Client: The target is an Rrf2 family transcriptional regulator from Deferribacterales: MAEYITREVDYAIRIVAYLAGKDERIKIDEICKKLYLKRPFVIKIIHKLNKCHILKTYTGKNGGILLAMDVSELSLYDIFQCLGFKTTINICTEKPEHCELNPICNITTFFAGIEKSLVNKLKNAKIKDFIFNDEDLNKM

The starting nanobody, numbered sequentially along its chain, is: QVQLVETGGGLVQPGGSLRLSCTASGFTYDFYIMTWYRQAPGKQRELVAVIFTGTGSTNYTDSVRGRFTISRDNTKNMVYLQMNSLKPEDTAVYYCNVNDGDSWGQGTQVTVSS

Folding the sequences together gives this model.
């Protein structure tokens, strides 16, 4: 059984939450070490987050990565959108033209309601509430 | 196919204001990330502002922060860029883009000259 959120989304949330607790530029190697992530995967995710302007990258010897958005404004939903993750649960709500019973289908209406509730929860989930505790990361 | 139409550009004196509009169509997303870019002659296209239309979250490049405001009207599927305190270095063609896609409009020329 596959998990609902992808590994890419899960790790992007972890990277953003880690950077949200920092007041200085962080090297990619530190992110990889602290979060136990493979460097190629981290680079790919940072690239996407930078293109959405959630992160800002700096080159050179004194370079690194910083969170570019306010922790009280940035939501999990913003991260989902940046990564192109669809919040749909049911095929009939995502592709109504493929549902033979669509005009009379109460099942589609039910899942549309659940999907709307999920979206609202993600929009209200601010990064400030997920900042990592450095003591807990160091025990690992 | 994603279609983008930029409007609202023009000639303005330093210190003046302009409001750019972006109409985006040709896609089925209810919410998207809209980015304004600009490109001056001989320079690379650069970020100006971004809005996540689903949440209203915004970000700006440092050179425009405090002077430009990106906003949305989801009922009209329009995104605006209010540009105040314009400087000669803001002179460029301004483009909007949806979800960092490959589709581009014609852009709208902004010229700030005394």

Consultant: All structures and effects on binding here are computed estimates, untested by experiment.

Client: What would you expect if T58N were applied to the binder?

Consultant: Expect stronger binding, probably. Position 58 in CDR2 only grazes the target's M69 and E73 with either side chain. The binder's neighboring N59 loses its packing on target M69 and its hydrogen bond to the backbone of target H53, so the contacts do not explain the gain. This variant becomes the best design so far.

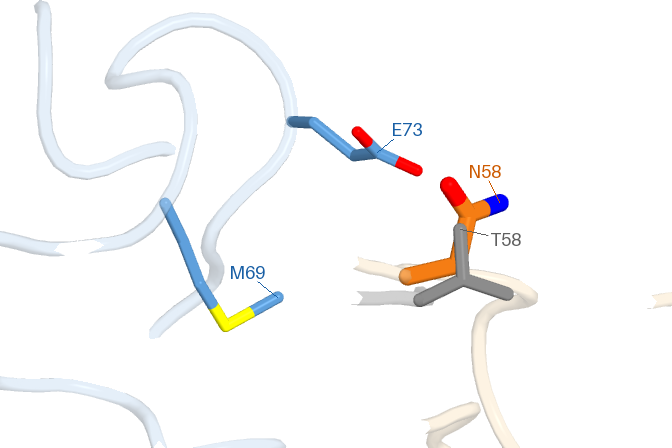
T58N beside target M69 and E73, with the old side chain gray, the new one orange and target residues blue. These views use one predicted model apiece and draw its polar contacts as dashes; the text follows the consensus of the predictions, so the two can differ.

Client: Will adding F31D/Y32L let the binder engage the target more strongly?

Consultant: Yes, more strongly, by prediction. In CDR1, D31 keeps the backbone hydrogen bond that F31 makes to target Q81. It adds packing and a hydrogen bond with target Y77, plus a salt bridge with target K123. Position 32 just brushes Q81 either way. Elsewhere, binder N59 regains its packing on target M69, while binder I33 loses target C52. Pairing a carboxylate with lysine is a plausible source of the gain, though the two mutations are not separated. Both carry forward.

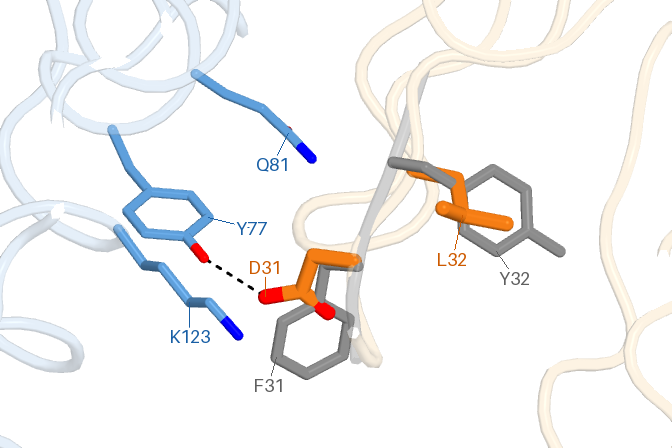
F31D/Y32L with target Y77, Q81 and K123.

Client: Can you tell me if I33V makes this a weaker binder?

Consultant: Not weaker, just about equivalent in the model. This CDR1 residue rests against target Q81 as either isoleucine or the shorter valine. Binder N59 and D100 pick up packing on target H53 and K51, respectively, without a clear benefit. The best design so far keeps I33.

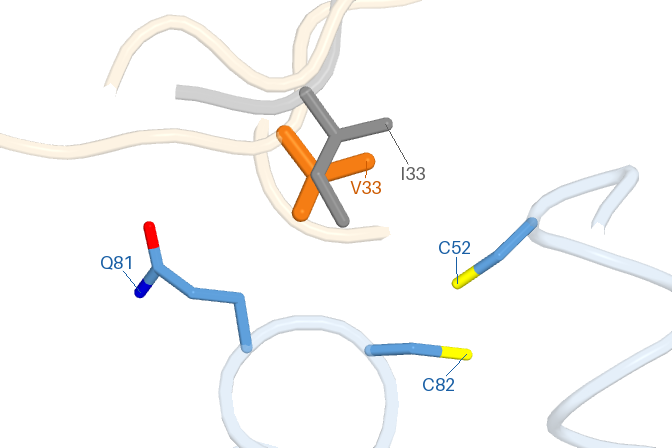
I33V with target C52, Q81 and C82.

Client: After S57R/N59H, does the binder bind more or less avidly?

Consultant: Far less avidly, the prediction suggests. In CDR2, S57 hydrogen-bonds to target D78 and the backbone of target E73. Arginine keeps the backbone bond, forms a salt bridge with E73 and lies against the target's M69, E73 and D78, but loses the bond to D78. At binder position 59, histidine trades hydrogen bonds to the backbones of target H53 and A68, and packing on M69, for packing on H53. The small polar residues may fit with a precision that added bulk and charge cannot replace. Neither mutation is kept.

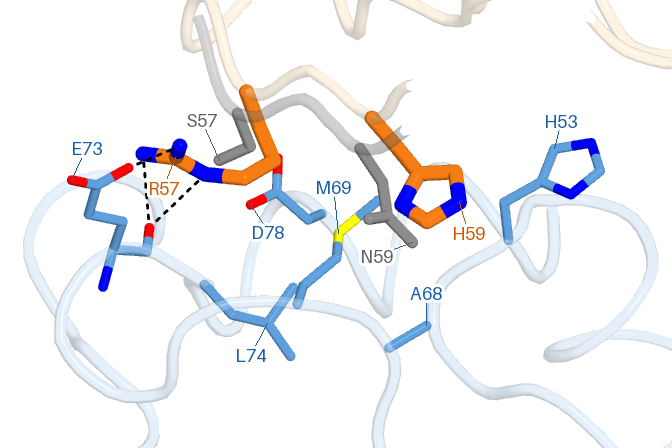
S57R/N59H with target H53, A68, M69, E73, L74 and D78.

Client: What should I expect from F52M?

Consultant: Expect much weaker binding. F52 in CDR2 packs against the target's I54, M69 and D78, and methionine reaches the same residues, so the list of partners does not explain the loss. A flat, rigid ring may fill this site better than a flexible chain does. F52 stays.

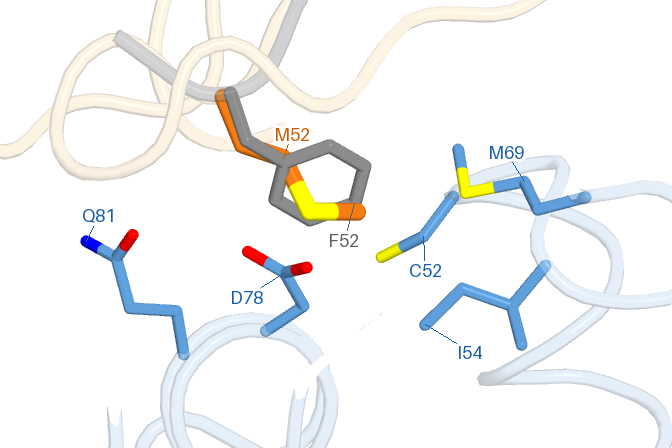
F52M with target C52, I54, M69, D78 and Q81.

Client: Will F52L/S57D give the binder a stronger hold?

Consultant: No, a far weaker one is predicted. The variant has no reliable modeled placement, so its contacts are unknown. Leucine removes the ring that lies against target I54, M69 and D78, while aspartate puts a negative charge where serine bonds to the acidic target residues E73 and D78. Poorer packing, repulsion or both could be responsible, and both mutations are dropped.

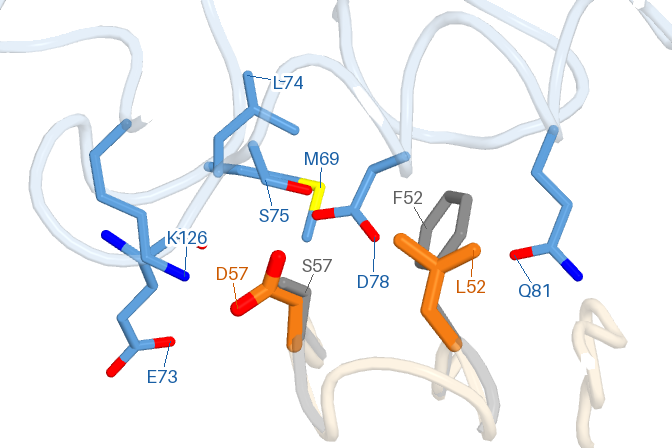
F52L/S57D laid onto the earlier design's pose, with target residues including M69, E73 and D78.

Client: Does L32Y/T55D make this a weaker binder?

Consultant: Yes, much weaker by prediction, and the model cannot settle on how it sits. L32Y restores the original tyrosine at a position that hardly meets the target. T55 in CDR2 nestles against target Y77, D78 and K123 and hydrogen-bonds to D78. An aspartate there would probably repel D78, although the pair leaves the cause unproven. The binder keeps L32 and T55.

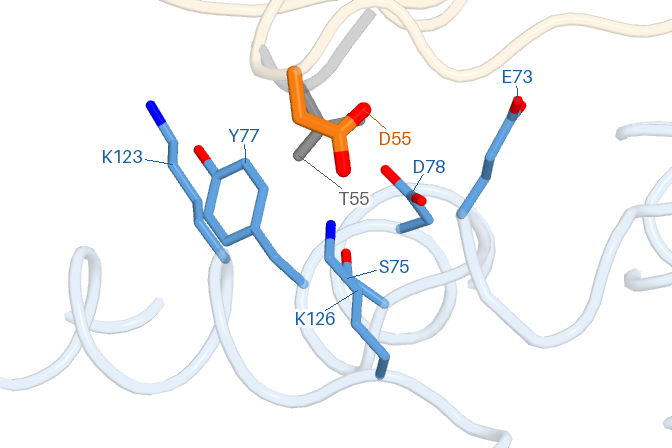
T55D laid onto the earlier design's pose, with target residues including Y77, D78 and K123.

Client: With D31F/S57K, is binding more or less avid?

Consultant: Much less avid, according to the model, with no trustworthy pose from which to read new contacts. Phenylalanine cannot reproduce binder D31's salt bridge to target K123 or its hydrogen bond to target Y77. Lysine complements the charge of target E73 and D78, but may be too long to bond where binder S57 does. Either mutation could hurt, and neither is retained.

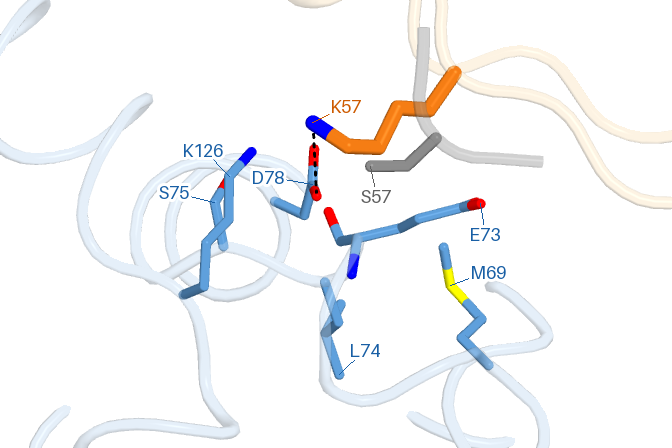
S57K with target M69, E73, L74, S75, D78 and K126.

Client: What would you expect if the binder carried D31S/S57G?

Consultant: Expect far weaker binding, most likely. Binder S31 still hydrogen-bonds to target Y77 and, through its backbone, to target Q81, but the packing on Y77 and the salt bridge with target K123 disappear. Binder G57 has no hydroxyl, loses the bonds to target E73 and D78, and only skims the surface. New packing by binder I33 on target C52 and binder D100 on target K51 apparently cannot compensate. The best design so far is unchanged.

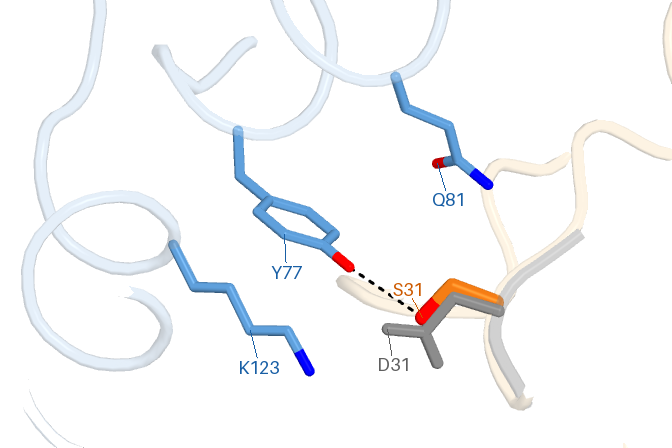
D31S with target Y77, Q81 and K123.

Client: Will D31Y/D100G let the binder engage more strongly?

Consultant: No, far less strongly in the prediction. Binder D31 loses its salt bridge to target K123, and D100 in CDR3 loses its bridge to target K51. The tyrosine also gives up D31's hydrogen bonds and merely brushes target Q81, F85 and T87, while the glycine scarcely reaches K51. Binder L32 gains a backbone hydrogen bond to Q81 and binder I33 gains packing on target C82, but binder N59 stops packing on target M69. The lost charge pairs probably matter, in unknown proportions. Both aspartates stay.

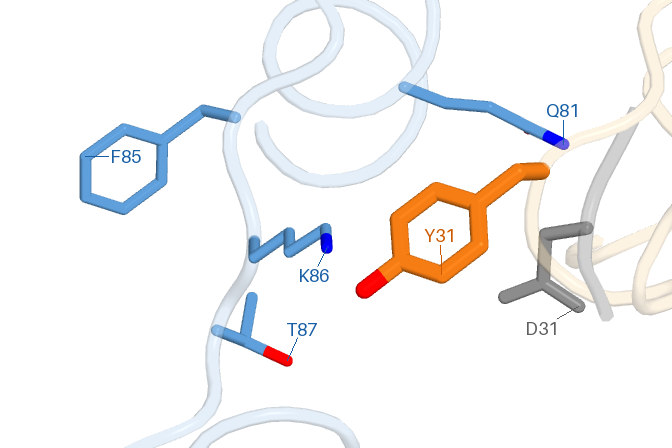
D31Y with target Q81, F85, K86 and T87, the old binder laid onto the new pose.

Client: I wonder whether D31N alone makes this a weaker binder.

Consultant: Yes, it is predicted to be weaker. Asparagine is nearly the size of aspartate but neutral. It keeps the backbone bond to target Q81 and loses both the contacts with target Y77 and the salt bridge with target K123, while binder I33 regains target C52. This single mutation isolates position 31 and suggests that the carboxylate itself is useful. D31 is kept.

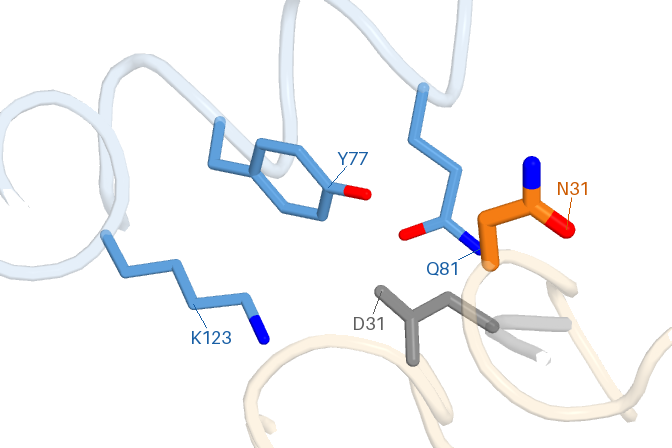
D31N with target Y77, Q81 and K123.

Client: After L32I, does it bind more or less avidly?

Consultant: Apparently neither; predicted binding looks about the same. Both isomers make only glancing contact with target Q81, so moving the side chain's branch probably changes little at the interface. L32 remains in the best design so far.

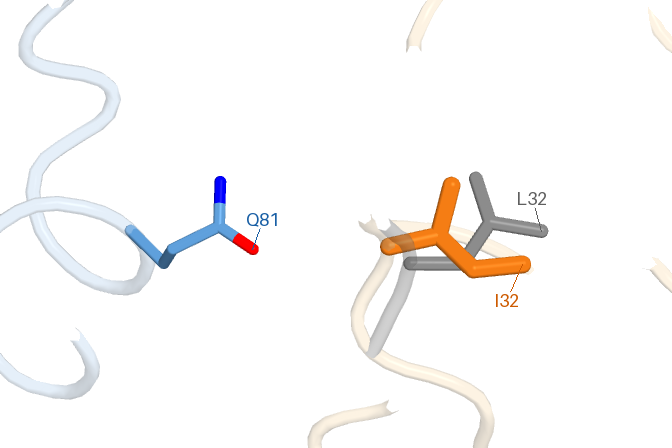
L32I with target Q81.

Client: What would you expect from V50S/G54D?

Consultant: Expect much weaker binding, with no dependable pose. Both positions are in CDR2, where V50 leans on target H53 and the backbone of G54 hydrogen-bonds to target K123. Serine offers less nonpolar surface than valine. Aspartate might attract K123, but replacing glycine could also crowd the site or strain the loop. These effects cannot be separated here, and the variant is set aside.

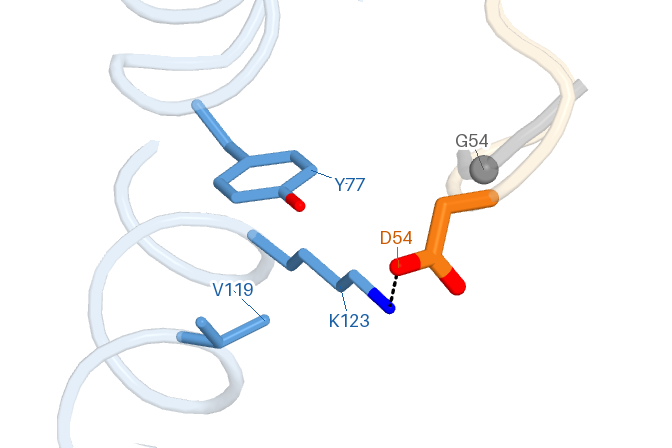
G54D with target Y77, V119 and K123.

Client: Will T35G/G54L strengthen the binder's grip?

Consultant: No, the predicted grip is far weaker, and the bound arrangement is again uncertain. T35 in CDR1 has only slight contact with target H53, though glycine there might loosen the nanobody's own structure. Leucine adds bulk where binder G54 brings its backbone up to target K123. That is consistent with a need for glycine, without proving it. Neither mutation carries forward.

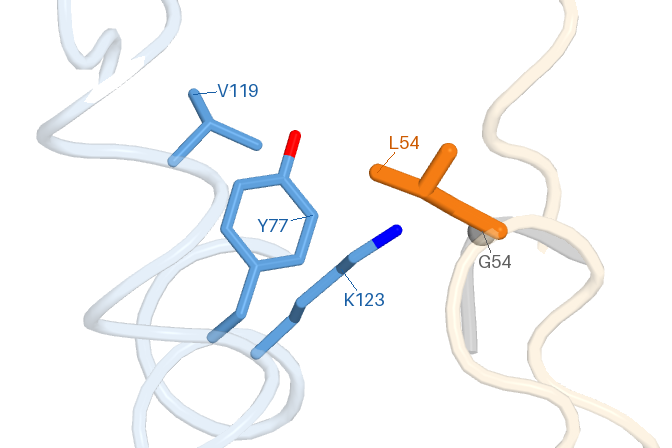
G54L with target Y77, V119 and K123.

Client: Could you tell me if D31I/G54N weakens the binder?

Consultant: Yes, the computed binding is much weaker. Binder I31 makes no lasting target contact, giving up everything D31 does with target Y77, Q81 and K123. Binder N54 keeps the backbone bond to K123 and adds packing on Y77 and a hydrogen bond to Q81, so a side chain can be accommodated there. Binder L32 takes over packing on Q81 from binder I33, which now meets target C52. Losing D31 probably contributes, while the effect of G54N alone is unknown. Both are discarded.

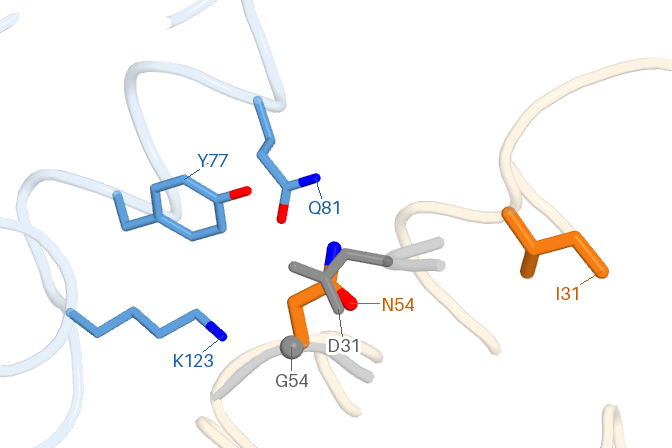
D31I/G54N with target Y77, Q81 and K123.

Client: After Y29D/N99I, does the binder bind the target more or less avidly?

Consultant: More avidly, the model suggests. Neither Y29 in CDR1 nor N99 in CDR3 has a consistent target contact beforehand. I99 now packs against target K51, the lysine that pairs with binder D100, and D29 lightly touches target K86. Isoleucine may suit the nonpolar stretch of K51's side chain, and aspartate may be drawn to K86's charge, but neither can take the credit alone. Both are kept.

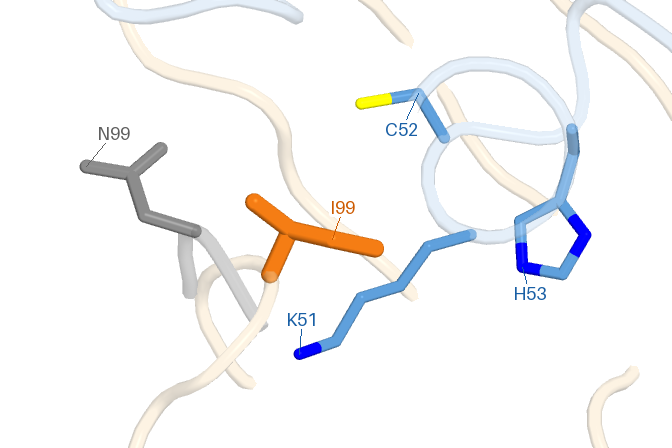
N99I with target K51, C52 and H53.

Client: Which design is best overall?

Consultant: The one carrying Y29D/F31D/Y32L/T58N/N99I. It is predicted to bind far better than the starting nanobody, and its interface is modeled with confidence. Its sequence is: QVQLVETGGGLVQPGGSLRLSCTASGFTDDDLIMTWYRQAPGKQRELVAVIFTGTGSNNYTDSVRGRFTISRDNTKNMVYLQMNSLKPEDTAVYYCNVIDGDSWGQGTQVTVSS

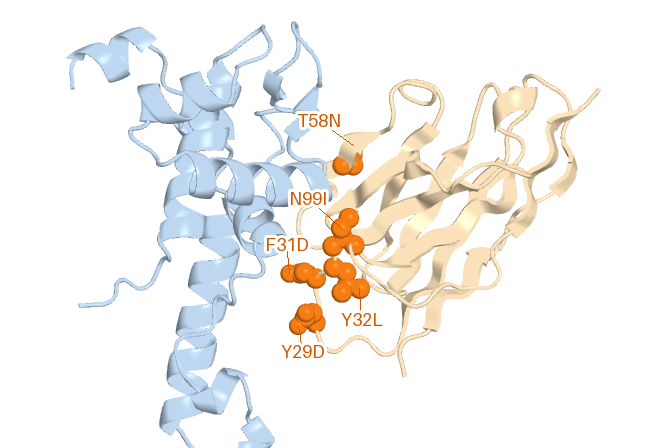
The whole final complex, with the target pale blue, the binder pale orange and the side chains that differ from the start as orange spheres.

Client: What does this target want from a binder?

Consultant: The predictions favor a closely fitted CDR2, with an aromatic F52 against target I54, M69 and D78, and small polar residues around it. Binder T55 and S57 hydrogen-bond to target D78, and binder S57 and N59 bond to the target's backbone. Glycine is the safest choice at binder position 54, although its replacements all come paired with other mutations.

They also favor aspartates facing the target's lysines: binder D31 with K123, D100 with K51 and framework D62 with K56. The evidence is most direct for D31, while D62 is never varied. Nonpolar binder side chains complete the modeled interface, with L47 and V50 on target H53, I99 on target K51, and isoleucine or valine at 33 on target Q81. Binder position 32 accepts leucine or isoleucine.

The predictions argue against removing the charge at binder position 31 or the ring at 52. Paired mutations also warn against acids at 55 or 57, near target D78, and against long basic residues at 57, where an opposite charge seems no guarantee of a good fit.